Substitutions in a minibinder against sulfide dehydrogenase

The starting design was a 72-residue minibinder that laid two helices across a loop-rich surface of sulfide dehydrogenase from Gammaproteobacteria. None of these binders was made or assayed; all structures and binding effects were computed.

Target sequence: MRMIFTLAACAGLMSGPILADELFNQGKDVFQQLAQPSCSICHTLNDAGSSGEIGPKLDDLKPTAEQVANAVTGGVGIMPAFEETLSAEQIKAVAHYVSTASRQ

Starting design: DEERRLRNLRRQLRILARIMPRSIRRRSKSPAEYKQYARQFIRQLRRQARKNPRLARELNRLAREFERLIAQ

The two are predicted to dock like this:
Amino acid sequence: MRMIFTLAACAGLMSGPILADELFNQGKDVFQQLAQPSCSICHTLNDAGSSGEIGPKLDDLKPTAEQVANAVTGGVGIMPAFEETLSAEQIKAVAHYVSTASRQ
Amino acid sequence: DEERRLRNLRRQLRILARIMPRSIRRRSKSPAEYKQYARQFIRQLRRQARKNPRLARELNRLAREFERLIAQ
Repeated sequence: MRMIFTLAACAGLMSGPILADELFNQGKDVFQQLAQPSCSICHTLNDAGSSGEIGPKLDDLKPTAEQVANAVTGGVGIMPAFEETLSAEQIKAVAHYVSTASRQ
Repeated sequence: DEERRLRNLRRQLRILARIMPRSIRRRSKSPAEYKQYARQFIRQLRRQARKNPRLARELNRLAREFERLIAQ
């Protein structure tokens, strides 16, 4: 009984949108709150409720996770680099969030 | 509410303005390239001010501060 419940719980947690929700939610928090400055001031991304237009509108650009990670890590043009203030895991999370949310 | 959202956006603009001189300087290969990036940033602030009346005073103030910085 306990083994079956444990396996079922793990399978349920590991399948479908629940796994995406964890990394996605972490990345949304980075986008809205943990990045300094917030990504919201420069970028429009409808899922985040952001409307900044100093940088490109992410719902239109639909960047890949790799494109987001590279830009956030090293900066591009007038976009600052975040590698000194965000961890690699936080950069991975926001890259996943932006690539996913811009396509919904 | 809307007032809280605007206060937060103004706070984020101040953070952006504080970091941008160093950020642009680190990316620039020459004084000419530094001024090119700085003018691009100023243009984006001015354009955003025209589109967002509620933030226009803050955006234009920051653009003027940055203009003064690169005039030195």

The binder's first helix ran from target Ile41 and Ser38, past Pro37, to Pro80, with binder Arg27 reaching the target backbone between Gly74 and Met79. Its second helix faced target Gly77, Ile78, Ile54 and Glu53. Each candidate was built on the best design so far, and substitutions were carried forward only where noted.

Candidate 1. For the Arg26Lys variant, predicted affinity stayed about level with the starting design. On the first helix, arginine had formed a salt bridge with target Glu84, which the shorter lysine only grazed. Binder Arg27 also lost its hydrogen bond to target Gly74, so neither interaction seemed to contribute much.

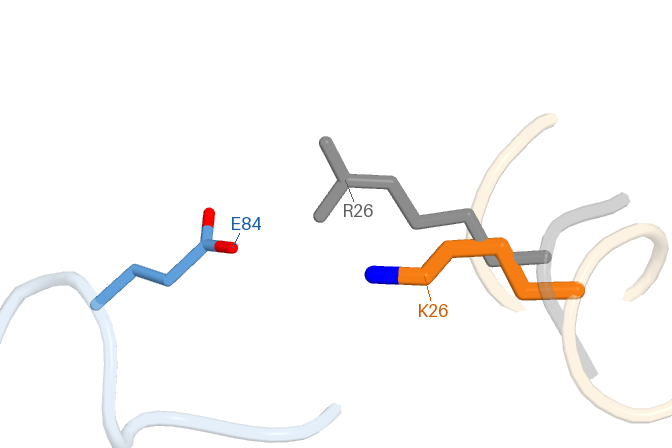
Arg26Lys beside target Glu84, with the old side chain in gray, the new one in orange and the target in blue. These views use one predicted model apiece and draw its polar contacts as dashes; the text counts only contacts that most of the models share.

Candidate 2. With Ile15Met, the binder was predicted to bind worse. Both side chains rested against target Gln36 and Pro37 from the first helix, so the contacts did not explain the decline. The stiffer, branched isoleucine may have fitted there at less cost than flexible methionine.

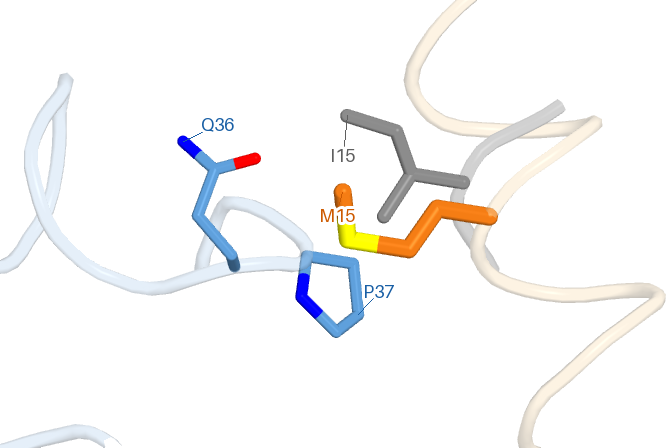
Ile15Met with target Gln36 and Pro37.

Candidate 3. Following Gln44Met, modelled binding was greatly reduced. Glutamine on the second helix had lain against target Ile54, whereas the variant could not be placed reliably on the target. Methionine is similar in length but lacks the amide, which suggested that a polar tip mattered even beside a hydrophobic partner.

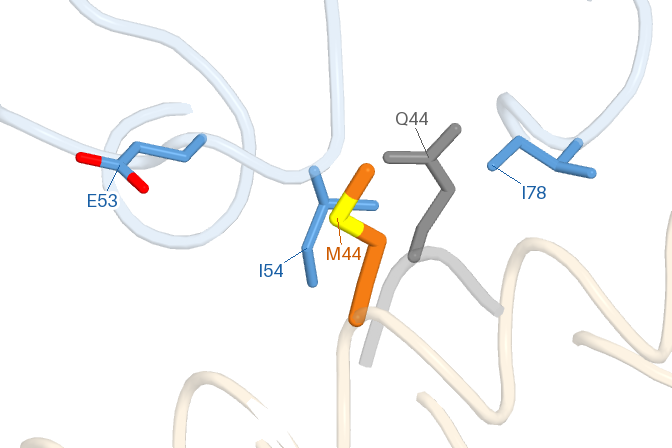
Gln44Met with target Glu53, Ile54 and Ile78.

Candidate 4. Tyr37His was noted as probably a much worse binder. Tyrosine on the second helix had covered target Gly77, but histidine only brushed Ile78, and binder Arg27 stopped packing against Gly77 as well. Glycine leaves the backbone exposed, and the broader tyrosine ring may have suited that flat surface.

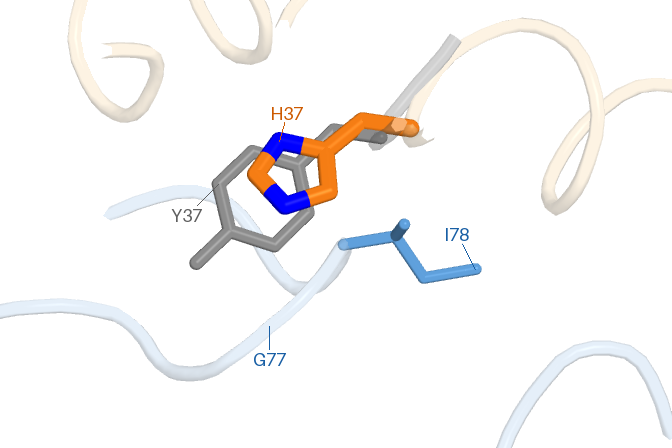
Tyr37His with target Gly77 and Ile78.

Candidate 5. The prediction for the Gln40Met variant came down to this: it bound far worse. Glutamine on the second helix had leaned on target Ile78, which methionine scarcely reached, and binder Arg27 again lost its packing against target Gly77. The added hydrophobicity apparently could not make up for a poorer fit along this loop.

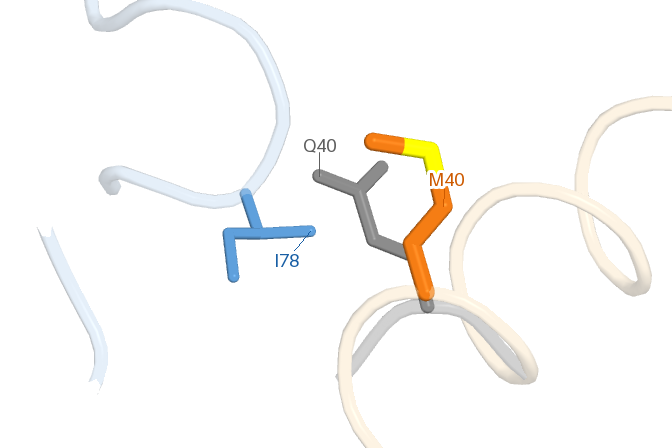
Gln40Met with target Ile78.

Candidate 6. It seemed that Ile15Phe left predicted affinity far lower. Phenylalanine still met target Gln36 and Pro37, but farther along the helix binder Ser23 came away from target Pro80, and binder Arg27 no longer lay against target Gly77. The bulky ring may have shifted how the helix sat.

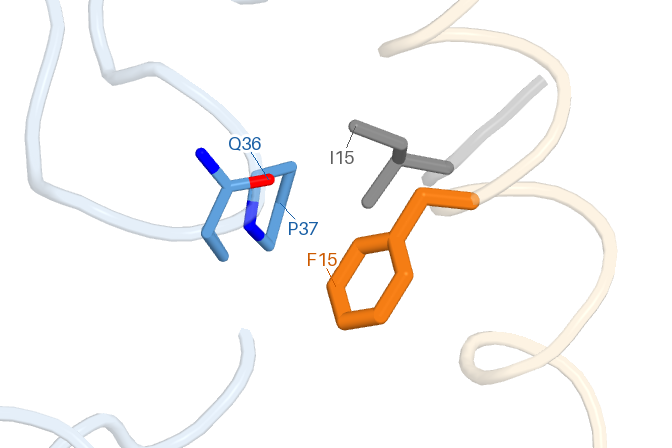
Ile15Phe with target Gln36 and Pro37.

Candidate 7. For the Ile19Trp variant, computed affinity fell sharply relative to the best design so far. Isoleucine on the first helix had bridged target Pro37 and Pro80, and with tryptophan no dependable bound arrangement emerged. The indole was probably too large for the space between the proline rings.

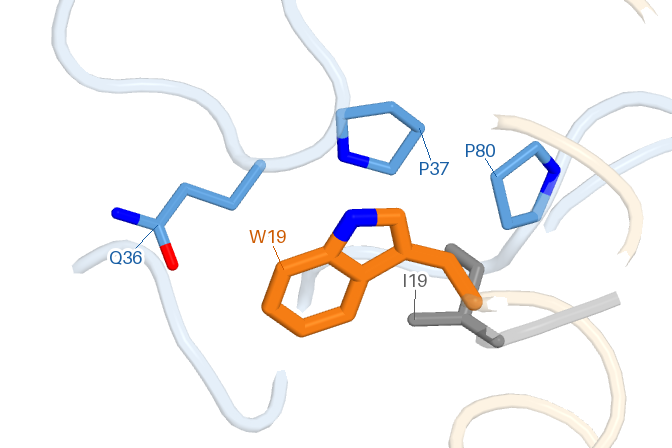
Ile19Trp with target Gln36, Pro37 and Pro80.

Candidate 8. With Ile15Phe and Leu16Glu made together, the binder was expected to bind far worse. Binder Ile15 had touched target Gln36 and Pro37, and its neighbor Leu16 had touched target Pro37 and Cys42; the variant's placement was uncertain. Burying a carboxylate there would plausibly be costly, but Ile15Phe had been very damaging alone, so the glutamate's share was unknown.

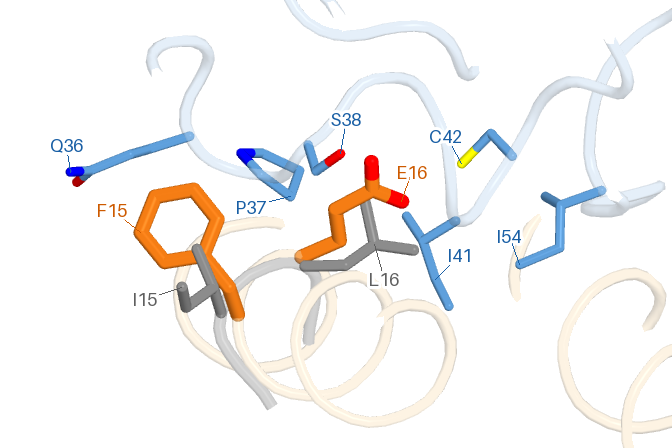
Ile15Phe and Leu16Glu laid onto the earlier design's pose, with target Gln36, Pro37, Ser38, Ile41, Cys42 and Ile54.

Candidate 9. Following Gln12Asn and Arg26His, both on the first helix, predicted binding was strongly reduced. Asparagine kept glutamine's hydrogen bond to the backbone of target Ser38 and its contacts with Ser38 and Ile41. Histidine gave up the salt bridge to target Glu84 and found no lasting partner. That bridge had seemed dispensable in candidate 1, so the contacts did not readily explain the drop, and neither substitution could be singled out.

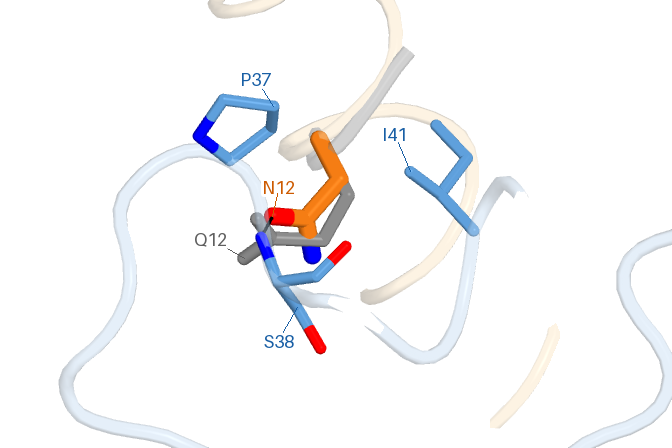
Gln12Asn with target Pro37, Ser38 and Ile41.

Candidate 10. Tyr37Ser was marked as probably a worse binder. Serine lost the contact with target Gly77 and only skimmed Ile78. Binder Leu9 and Leu16 parted from target Ile41 and Pro37, respectively, and binder Arg27 lost its hydrogen bond to target Gly74. This again pointed to a role for the tyrosine ring, although serine did less harm than histidine, so size alone was not the explanation.

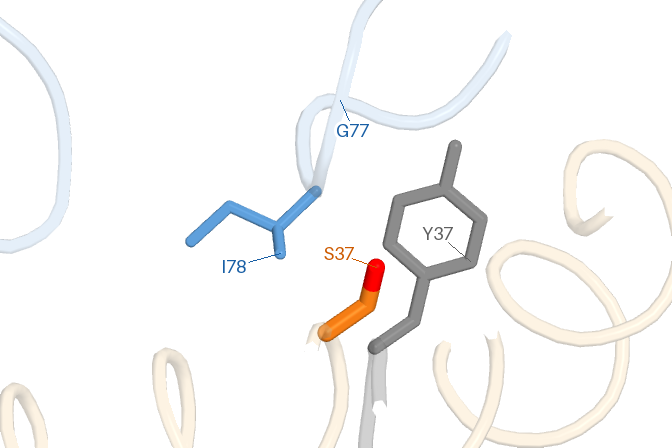
Tyr37Ser with target Gly77 and Ile78.

Candidate 11. For the Met20Val variant, the upshot was far weaker predicted binding. Methionine had reached from the first helix to target Ile78 and Pro80, while the valine variant settled into no convincing complex. A short, branched side chain probably could not span that gap.

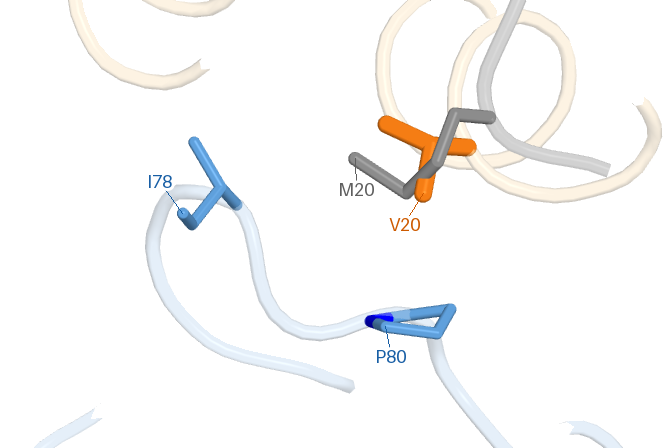
Met20Val with target Ile78 and Pro80.

Candidate 12. Phe41Tyr appeared to leave computed affinity much lower. Phenylalanine on the binder's second helix had pressed against target Ile78, and adding a hydroxyl left the binding mode unresolved. The site may have offered that group neither room nor a hydrogen-bonding partner.

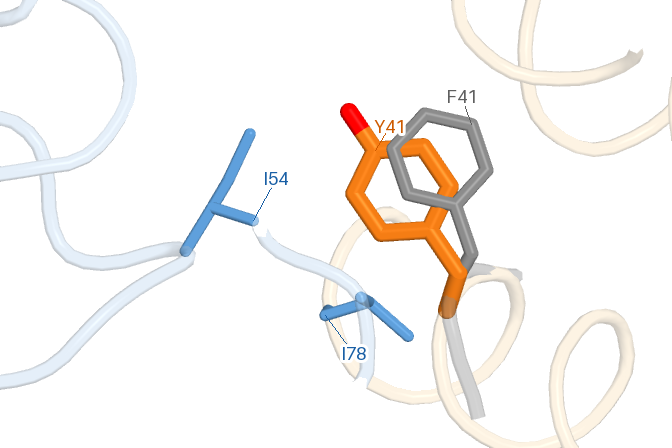
Phe41Tyr laid onto the earlier design's pose, with target Ile54 and Ile78.

Candidate 13. For the Arg27Met variant, predicted affinity dropped steeply. Arginine on the first helix had stretched along target Gly75, Val76 and Gly77 and hydrogen-bonded to the backbone of Gly74, Gly77 and Met79. The variant had no trustworthy position on the target. Methionine cannot donate hydrogen bonds to backbone carbonyls as a guanidinium group does, so the binder probably lost an anchor.

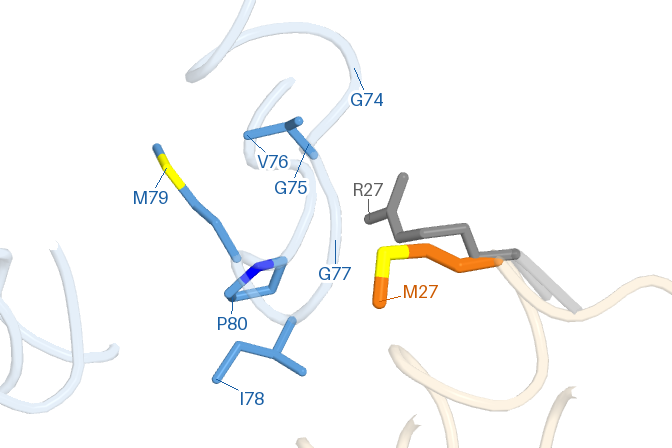
Arg27Met laid onto the earlier design's pose, with target Gly74 through Pro80.

Candidate 14. With Ser23Thr, the binder was predicted to bind better. Both residues touched target Pro80 from the first helix, and threonine's extra methyl group may have fitted more snugly against the ring, though no new partner appeared there. Binder Arg27 lost its hydrogen bond to target Gly74, which again looked expendable. Thr23 was carried forward in the new best design so far.

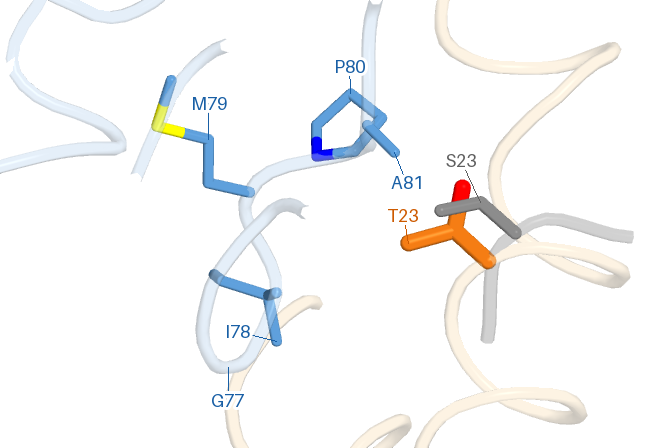
Ser23Thr with target Gly77, Ile78, Met79, Pro80 and Ala81.

Candidate 15. Following Leu9Lys, modelled binding was essentially unaltered from the Thr23 design. Lysine kept this first-helix position's contact with target Ile41, presumably through its hydrocarbon stem. Binder Leu16 gained contact with target Pro80, and binder Gln48 with target Glu53, while target Ile54 lost its contact with binder Phe41 and its backbone hydrogen bond with Gln48. These shifts may have canceled out, and Leu9 was retained.

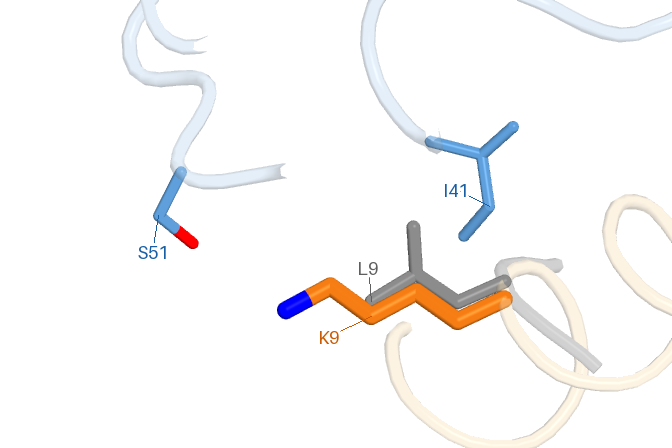
Leu9Lys with target Ile41 and Ser51.

Candidate 16. Gln12Asn with Leu13Val was noted as probably a worse binder. Asparagine preserved the backbone hydrogen bond to target Ser38 and the packing against Ser38 and Ile41, and valine, like leucine, met target Ile41. The contacts therefore gave no explanation, although two shorter side chains might have fitted more loosely. Gln12Asn had now featured in two unfavorable pairs without being tried alone.

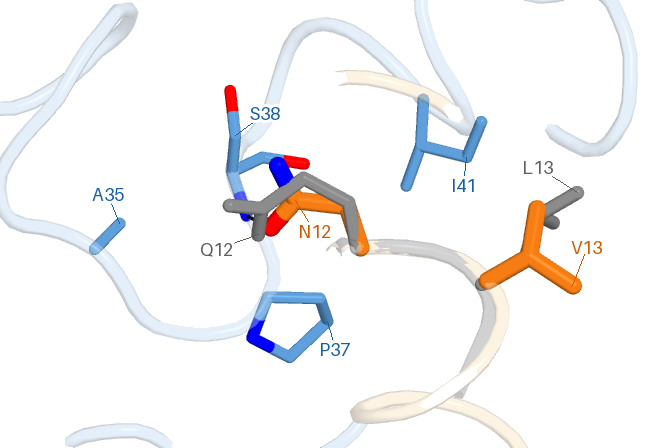
Gln12Asn and Leu13Val with target Ala35, Pro37, Ser38 and Ile41.

Candidate 17. The prediction for the Gln44Lys variant was simple: it bound better. Lysine lay against target Ile54 as glutamine had, while binder Gln40 lost contact with target Ile78, so the contacts alone did not account for the gain. Unlike methionine in candidate 3, lysine kept a polar tip, and its charge may have suited nearby target Glu53, although it formed no salt bridge. Lys44 was carried forward with Thr23.

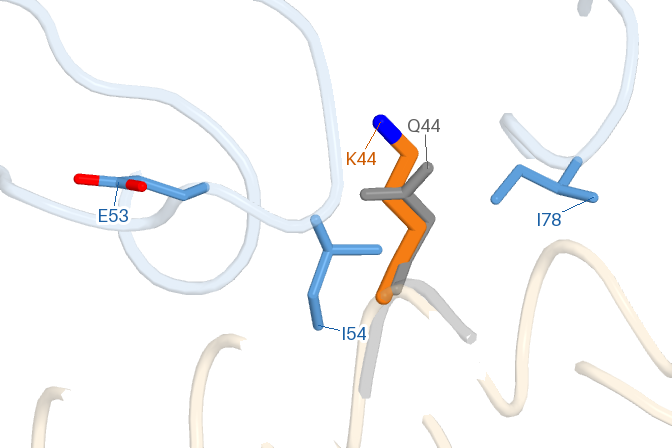
Gln44Lys with target Glu53, Ile54 and Ile78.

Candidate 18. Met20Arg seemed to leave predicted affinity far below that of the best design so far. Methionine had rested on target Ile78 in that design, and the arginine variant could not be positioned with any certainty. Arginine had the reach that valine lacked but carried a charge, suggesting that this position needed both length and nonpolar character.

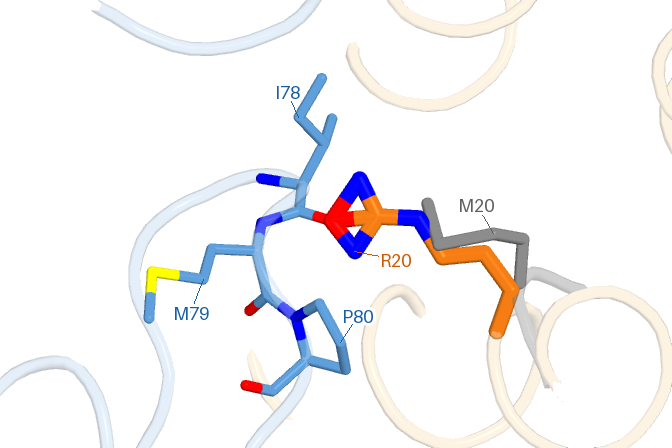
Met20Arg with target Ile78, Met79 and Pro80.

Candidate 19. For the variant with Asp1Ser and Asn8Phe, predicted affinity rose relative to the best design so far. Position 1, at the binder's amino terminus, made no persistent target contact before or after. Asn8 on the first helix had made none either, but phenylalanine settled against target Gln33 and Ser38, and binder Gln40 regained target Ile78. The ring plausibly extended the interface, although its effect was not separated from that of Asp1Ser. Both substitutions were kept.

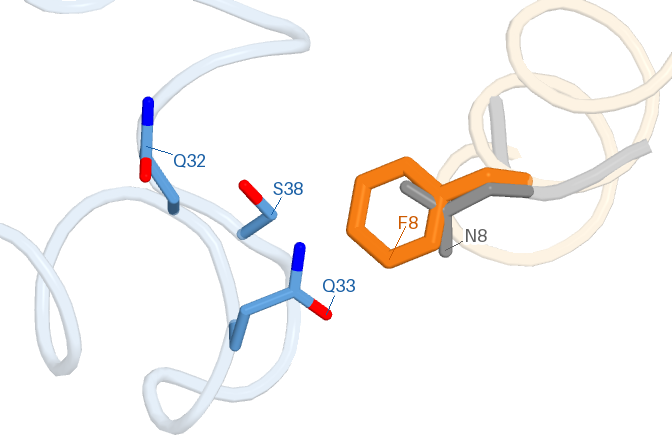
Asn8Phe with target Gln32, Gln33 and Ser38.

The best design overall was candidate 19, which carried Asp1Ser, Asn8Phe, Ser23Thr and Gln44Lys. It was predicted to bind far better than the starting design, and its interface was modelled with confidence.

Final design: SEERRLRFLRRQLRILARIMPRTIRRRSKSPAEYKQYARQFIRKLRRQARKNPRLARELNRLAREFERLIAQ

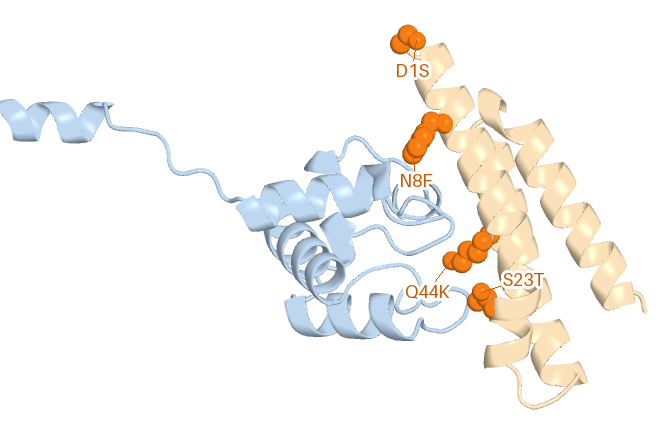
The final complex, with the target in pale blue, the binder in pale orange and the side chains that differ from the start as orange spheres.

The predictions favored a binder that covered target Pro37, Ile78 and Pro80 with closely sized nonpolar side chains: branched Ile15 and Ile19, long Met20 and aromatic Phe41, with Leu16 alongside and the small Thr23 against Pro80. At the target's glycine-rich loop, they favored binder Arg27 hydrogen-bonding to the backbone of Gly77 and Met79, supported by the ring of binder Tyr37 and the polar Gln40. Near target Glu53 and Ile54, the preferred residue at binder position 44 was lysine, with its long stem and charged tip. Binder Leu45, Gln48 and Lys51 also contacted that patch but were never varied.

Around target Gln33, Ser38 and Ile41, the best design had an aromatic Phe8 and the full-length Gln12 and Leu13, though the evidence for each came only from paired substitutions. Binder positions 9 and 26 tolerated lysine. The predictions disfavored large rings at 15 and 19, methionine at 15, 27, 40 or 44, a short or charged residue at 20, smaller replacements for Tyr37, and a hydroxyl on Phe41.